Substitutions in a nanobody modeled against Protein yippee-like

The target was Protein yippee-like from Testudinidae, with the sequence: MVRLSKPKTFQAYLDNCHRRYSCVHCRAHLANHDDLISKSFQGSQGRAYLFNSVVNVGCGPAEERVLLTGLHAVSDIHCESCKTTLGWKYEQAFESSQKYKEGKYIIELSHMIKDNGWD

The starting binder, a nanobody numbered sequentially along its chain, was: QVQLVESGGGLVQPGGSLRLSCVDSRSIISINITNWYRQAPGKERELVAALTPNGKPYYADSVKGRFTISRDNAKNTVYLQMRDLKPEDTAVYYCNLQKPWSPRPGPWGQGTQVTVSS

This is the structural model for those sequences.
């Protein structure tokens, strides 16, 4: 019997959430469904979800981008475990109506799976 | 396959003018946000100008009043008219098409070099 010196493979685990999203590539936990704000976003590869918070996610540098809803500063995000691209984080929104996105995360549906508590 | 070809760069003296062009082989500029970025040596790529499908322009503060973005949908071409050029404008300039709902830029082309030197 082999004793493991490292009992976990990711920085954070969502073992107590009923419904979670995980990285499609490496199965690292990414988000609790209870942190889902909206399913009404689009990414480069189809639908995307807006989350209040995520785990096991790294951010690239912030860059300014123009959307139909105005100027934003955003960072690309990736899975911290396997480095696959996931989506983006809204760092700043310059239009007052868009401020609700600040600090929130978009993960593209193509980069995640539902792997716990889903019926 | 999307291909963007930038042209119109060159060497120009301070105070001079250039017009950059970006040709879109897939004819999708009318439904996307069209962007001009620039990258000087050793610096991060930065947004210079953008034009929404509805024709609303955006300019970085460093270029307001000197640069004008436009497009010709019939020619599938985006333009950046640069006037009163300064040494600080020296960079490789890239155009980029961006879906209106997503901040992620599309594929990058080679860019076109602009050098402002006395």
């Amino acid at each position: 019997m082999v004793r493991l010196s490292k009992p976990k493979t990711f920085q954070a685990y969502l073992d107590n959430c009923h419904r979670r999203y995980s990285c499609v590539h490496c199965r690292a936990h990414l988000a609790n469904h209870d942190d889902l704000i909206s399913k009404s976003f689009q990414g480069s590869q189809g639908r995307a979800y807006l989350f209040n918070s995520v785990v096991n996610v790294g951010c690239g540098p912030a860059e300014e981008r123009v959307l139909l809803t105005g100027l934003h500063a955003v960072s690309d995000i990736h899975c911290e475990s396997c480095k696959t691209t996931l989506g983006w984080k809204y760092e700043q929104a310059f239009e007052s109506s868009q401020k609700y996105k600040e600090g929130k995360y978009i993960i593209e549906l193509s980069h995640m799976i539902k792997d716990n508590g889903w019926d | 396959q999307v291909q963007l070809v930038e042209s119109g760069g060159g060497l120009v003296q301070p105070g001079g003018s250039l017009r950059l062009s970006c040709v879109d082989s897939r004819s999708i500029i009318s439904i996307n946000i069209t962007n001009w970025y620039r990258q000087a040596p050793g610096k991060e790529r930065e947004l210079v100008a953008a034009l929404t499908p509805n024709g609303k322009p955006y300019y970085a503060d460093s270029v307001k009043g000197r640069f004008t973005i436009s497009r010709d949908n019939a020619k599938n071409t985006v333009y950046l008219q640069m006037r009163d050029l300064k040494p600080e404008d020296t960079a490789v300039y890239y155009c980029n098409l961006q879906k209106p709902w997503s901040p992620r830029p599309g594929p990058w082309g080679q860019g076109t070099q602009v050098t402002v030197s006395s």

All structures and binding changes described here were computed predictions, not measurements.

Trial 1. The starting design, the initial reference, received Q98D, S102V and R104P in CDR3. Binder Q98 had hydrogen-bonded to the backbone of target V66, and S102 had rested against target G43. Binder R104 had formed salt bridges with target D76 and E108, hydrogen-bonded to the G87 backbone and lain against W88. In the model, the combination appeared to impair binding, and it was dropped. The variant could not be placed reliably on the target. Losing the arginine's charge pairing was a plausible cause, but the substitutions were not separated.

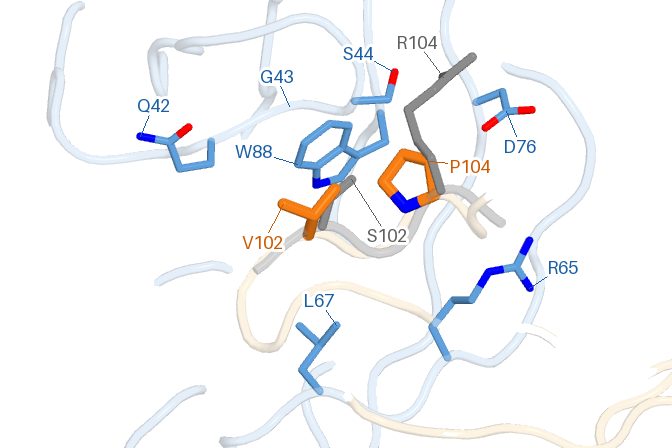
Binder R104P and S102V near target Q42, G43, D76 and W88, with old side chains in gray, new ones in orange and target residues in blue. Throughout, dashed lines are the polar contacts of just the one model drawn; some don't hold up in repeat predictions, and the text doesn't count them.

Trial 2. Y58G removed a CDR2 side chain that had packed against target V66 and L71. Upon this substitution, the complex was predicted to form less readily, and the reference stood. No dependable binding geometry emerged. Glycine probably left these hydrophobic target residues uncovered, and it may also have made the binder's backbone more flexible.

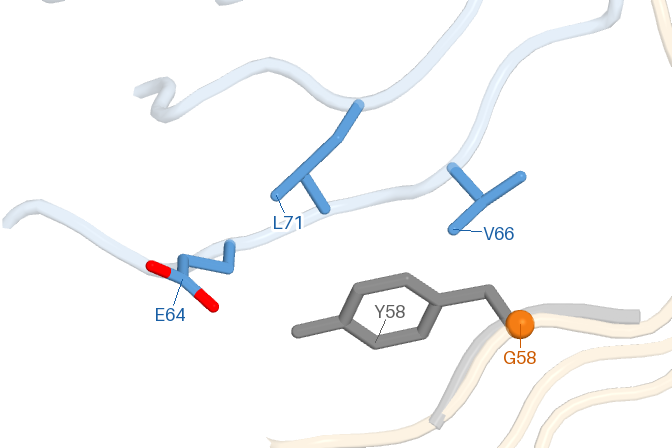
Binder Y58G beside target E64, V66 and L71, with the variant superimposed on the reference pose.

Trial 3. Y58H put a smaller, more polar ring in place of the same tyrosine, over target V66 and L71. Relative to the reference, the modeled interaction was neither stronger nor weaker, so tyrosine stayed. Histidine kept the packing on both residues, although binder P53 lost contact with target L68 and binder R104 lost its salt bridge with target D76. Taken with the glycine result, this suggested that a ring covering the patch mattered more than its exact identity.

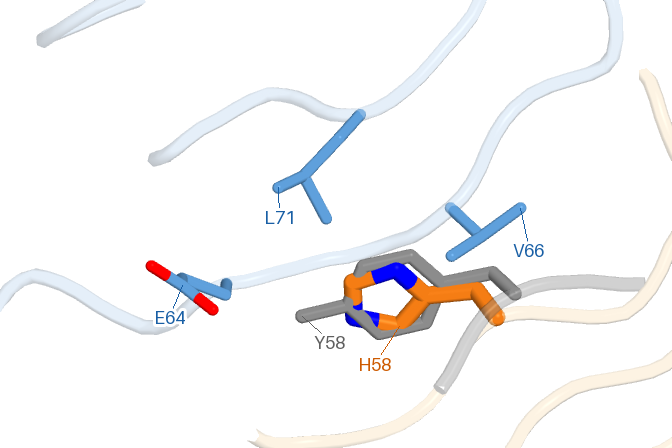
Binder Y58H beside target E64, V66 and L71.

Trial 4. N54D introduced a negative charge at a CDR2 position that had no consistent contact with the target. Predicted binding was essentially unaffected, and the substitution was not kept. The aspartate found no steady partner either, so its charge probably faced solvent.

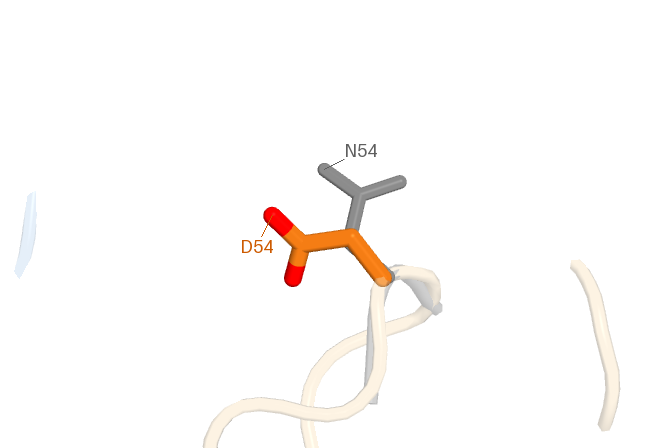
Binder N54D, with no target residue near enough to be drawn.

Trial 5. T52A shortened a CDR2 residue that had only grazed target V66 and L68. With alanine, the binder was expected to bind less tightly, and the reference was unchanged. The model gave no trustworthy arrangement of the complex. Such light contacts did not readily explain the decline, though threonine may have helped to fill space beside these residues or to support the shape of CDR2.

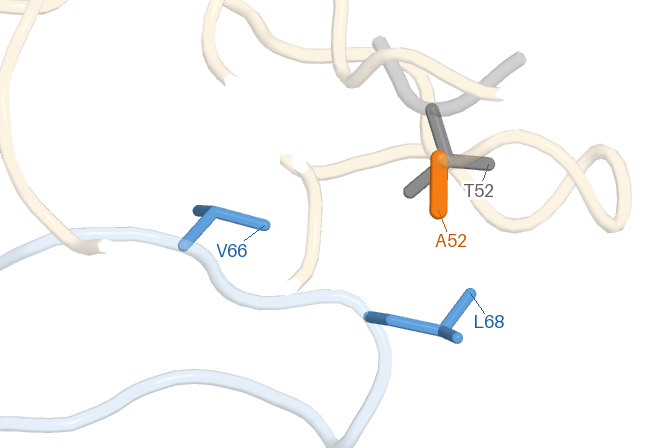
Binder T52A beside target V66 and L68.

Trial 6. I33V in CDR1 was combined with P100R and P103R in CDR3. Binder I33 had packed against target V66 and L67, while P100 had lain against target L68 and shared a backbone-to-backbone hydrogen bond with it. Binder P103 had sat among target R65, L67, V74 and W88, with its backbone hydrogen-bonded to R65. Together, the substitutions appeared to weaken modeled binding and were discarded. The binder's position became uncertain. Long, charged side chains probably suited these largely nonpolar sites poorly, particularly next to the positive target R65, but no single substitution could be blamed.

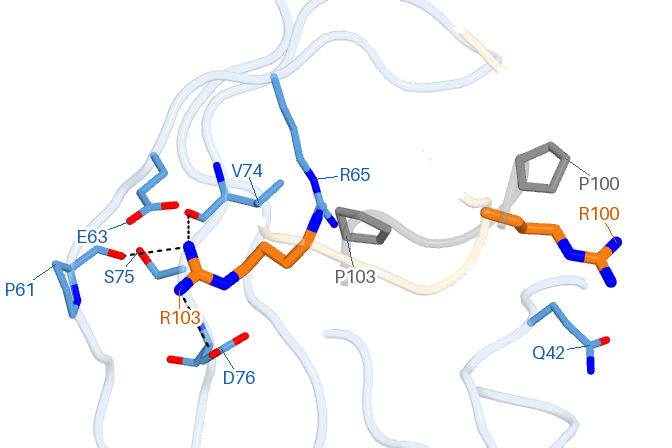
Binder P103R and P100R near target Q42, E63, R65, V74 and D76.

Trial 7. S102V was made alone, replacing the CDR3 serine that had rested against target G43. The complex was predicted to form far more readily, and this variant became the reference. Valine kept the G43 contact and also packed against target Q42 and W88. Elsewhere, binder E44 was no longer close to the like-charged target E63, and binder P53 lost contact with target L68. The branched, nonpolar side chain likely filled the space between the target's loop and its tryptophan better than a small hydroxyl group had. The result also pointed to Q98D, R104P or both as the source of the decline in trial 1.

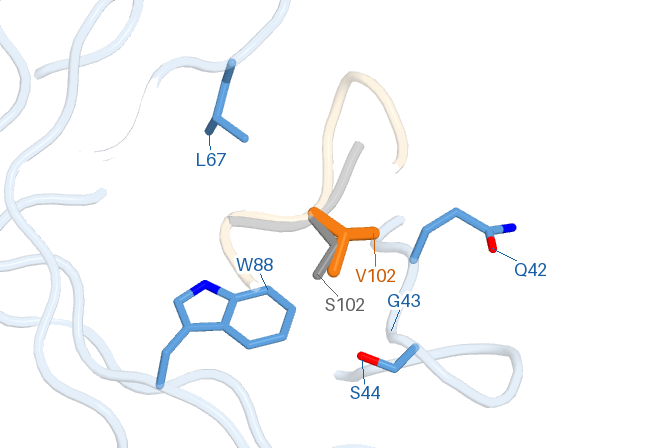
Binder S102V among target Q42, G43, S44, L67 and W88.

Trial 8. I28T in CDR1, N54S in CDR2 and W101Y in CDR3 were made together. In the reference, binder I28 had no steady target contact, N54 had brushed target L68, and W101 had made only marginal contact with target Q42 and L67. The computed interaction was about as strong as that of the reference, and the set was not adopted. Neither T28 nor S54 engaged the target consistently, whereas Y101 packed against target L68 and T69. Either that packing added little or the accompanying substitutions offset it.

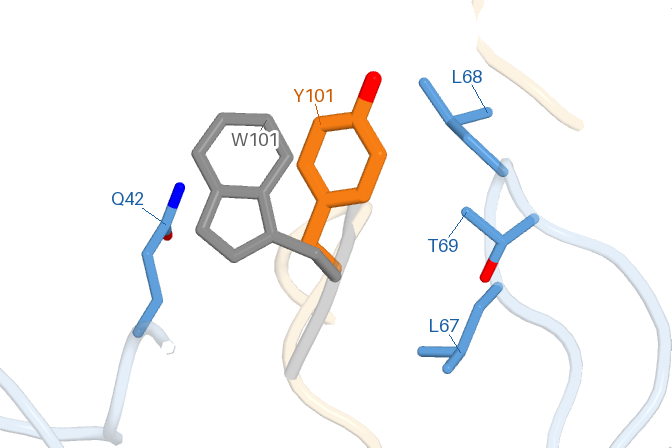
Binder W101Y near target Q42, L67, L68 and T69.

Trial 9. W101Y was made on its own, again replacing the tryptophan that had skimmed target Q42 and L67. Predicted binding improved, and the variant, now carrying S102V and W101Y, became the reference. Tyrosine once more lay against target L68 and T69, suggesting that the smaller ring fitted this loop better. I28T, N54S or both had therefore probably masked the benefit in trial 8, although their sparse contacts did not show how.

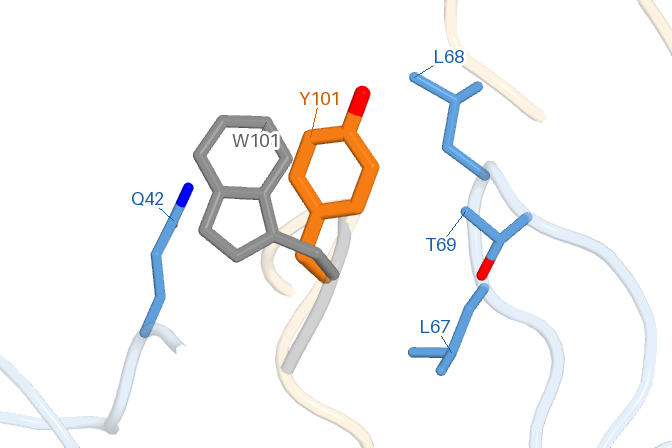
Binder W101Y alongside target Q42, L67, L68 and T69.

Trial 10. Y58F removed the hydroxyl from the CDR2 tyrosine, which in the current reference packed against target V66. With phenylalanine, the binder was expected to bind about as tightly, and tyrosine was retained. The new ring touched both V66 and L71 of the target. As with histidine, the result implied that the ring did the useful work and the hydroxyl was dispensable.

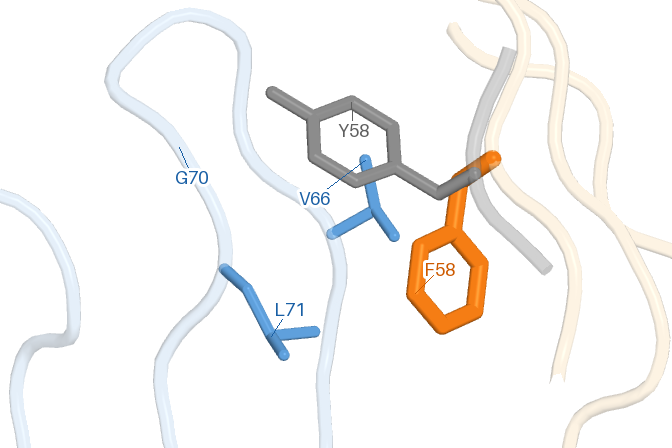
Binder Y58F beside target V66, G70 and L71.

Trial 11. P103F placed an aromatic ring at the CDR3 position that nestled among target R65, L67, V74 and W88 and hydrogen-bonded to R65 through its backbone. In the model, this appeared to impair binding severely, and it was rejected. No reliable pose was obtained. The pocket was probably too small for phenylalanine, and the loop may also have depended on proline's restricted backbone.

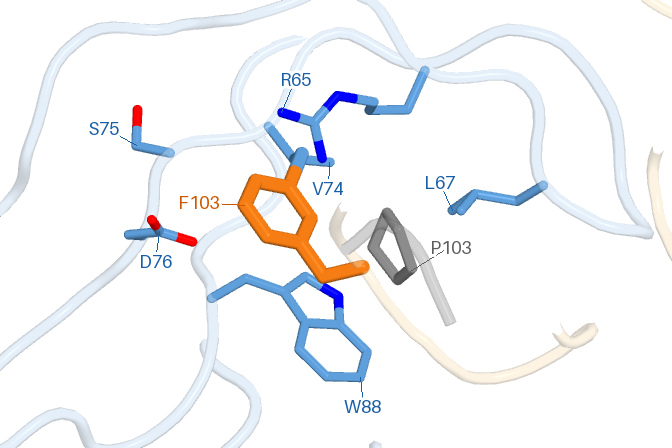
Binder P103F among target R65, L67, V74, D76 and W88.

Trial 12. P103L put an aliphatic side chain in place of the same proline, in the pocket lined by target R65, L67, V74 and W88. The complex was predicted to form much less readily, so proline remained. The model again could not settle on a placement. Since both leucine and phenylalanine fared badly, hydrophobicity alone seemed insufficient, and the site likely required proline's compact shape, its rigidity or both.

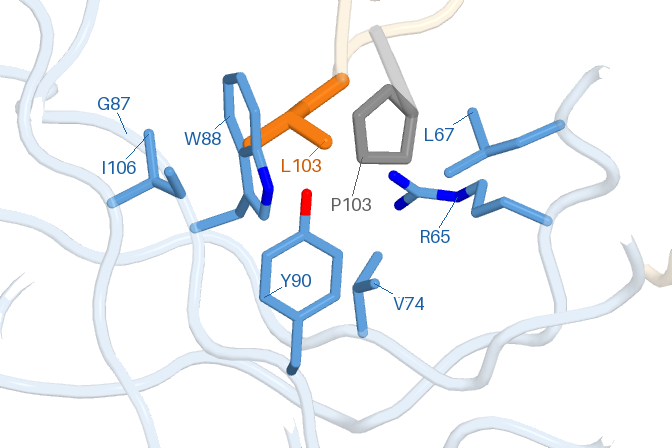
Binder P103L among target R65, L67, V74, W88 and Y90, with the variant superimposed on the reference pose.

Trial 13. Y58W in CDR2 was combined with P100F and Y101K in CDR3. Binder Y58 had packed against target V66, P100 had held target L68 through packing and a backbone hydrogen bond, and Y101 had covered target L68 and T69. Relative to the reference, the modeled interaction was far weaker, and none of the substitutions was carried forward. The complex had no well-defined geometry. Changing both residues that met target L68 may have undone the hold on that loop, but this trial could not apportion the loss.

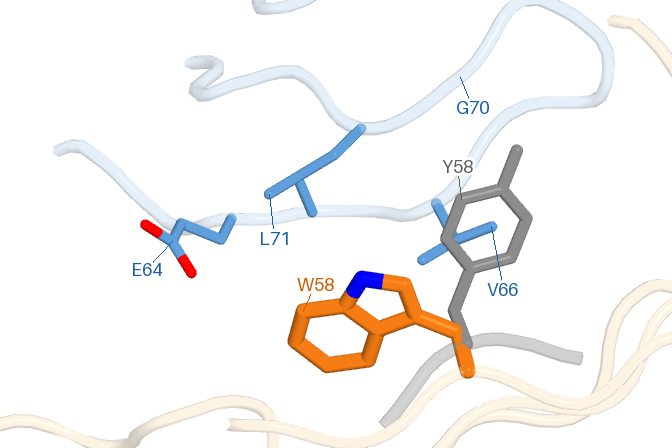
Binder Y58W beside target E64, V66, G70 and L71.

Trial 14. P100F alone replaced the proline that lay against target L68 and bonded to its backbone. Predicted binding suffered greatly, and the reference was kept. The binder could not be docked with any certainty. Phenylalanine could in principle make the same backbone bond, so added bulk or lost rigidity probably disturbed the alignment. This substitution was enough to account for trial 13, leaving the individual effects of Y58W and Y101K unknown.

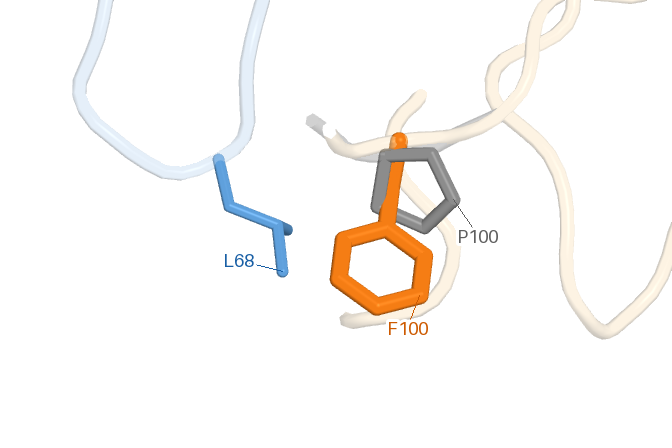
Binder P100F beside target L68.

Trial 15. P100W introduced a still larger ring in place of that proline, next to the side chain and backbone of target L68. With tryptophan, the binder was expected to bind far less tightly, and the variant was set aside. It too lacked a credible pose. The aromatic substitutions together suggested that this position needed a small, constrained residue to bring the two backbones together.

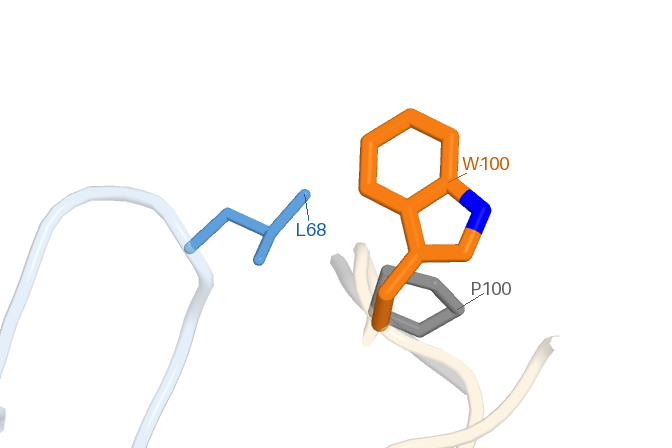
Binder P100W beside target L68.

Trial 16. T52M in CDR2 was combined with Q98S and P105L in CDR3. In the reference, binder T52 had packed against target L68, Q98 had hydrogen-bonded to the backbone of target V66, and P105 had rested on target R65. The combination appeared to enhance modeled binding and became the reference. M52 reached both V66 and L68 of the target, S98 gave up the hydrogen bond and only grazed V66, and L105 stayed against R65. In the binder's framework, Y37 gained packing on target E63 and a hydrogen bond to the E64 backbone, and R45 formed a salt bridge with target E63. Fuller hydrophobic coverage by methionine would fit the decline seen with alanine, but the framework contacts may also have contributed, and no substitution could be credited individually.

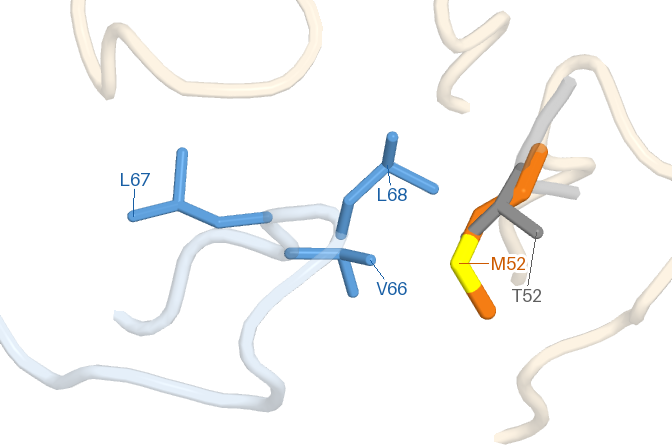
Binder T52M beside target V66, L67 and L68.

The best design overall came from trial 16 and carried T52M, Q98S, W101Y, S102V and P105L. Its interface was modeled with confidence, and it was predicted to bind far better than the starting design. Its sequence was: QVQLVESGGGLVQPGGSLRLSCVDSRSIISINITNWYRQAPGKERELVAALMPNGKPYYADSVKGRFTISRDNAKNTVYLQMRDLKPEDTAVYYCNLSKPYVPRLGPWGQGTQVTVSS

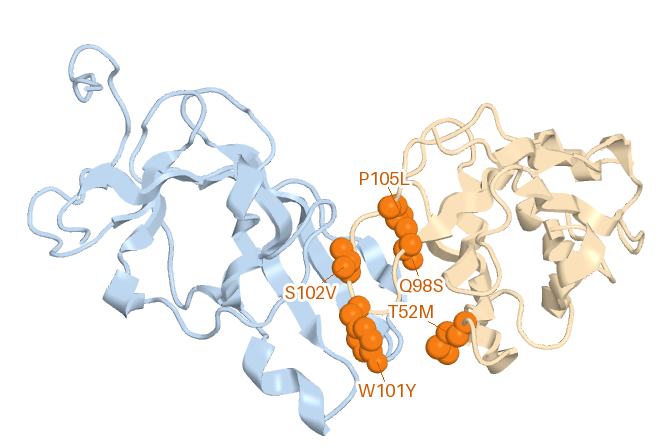
The whole final complex, with the target in pale blue, the binder in pale orange and side chains that differ from the start as orange spheres.

Overall, the predictions favored a binder that covered the target's strand and loop from E63 to T69 and reached the neighboring surface around W88. CDR3 carried much of this interface. It was best served by proline at 100 against target L68, tyrosine at 101 over L68 and T69, valine at 102 against Q42, G43 and W88, and proline at 103 among R65, L67, V74 and W88. Binder R104 supplied a positive charge opposite target D76, and K99 hydrogen-bonded to the backbone of target S44, although neither was varied alone.

Outside CDR3, the favored design covered target V66 and its hydrophobic neighbors with binder I33, A50, M52 and a ring at 58, where tyrosine, histidine and phenylalanine performed similarly. Framework residues Y37, R45 and L47 met the acidic target E63 and E64. The predictions argued against larger side chains in place of binder P100 or P103 and against trimming position 52 to alanine or 58 to glycine. They showed no benefit from a negative charge at binder position 54, and the clearest single gain came from a small, branched, nonpolar side chain at 102 beside target W88.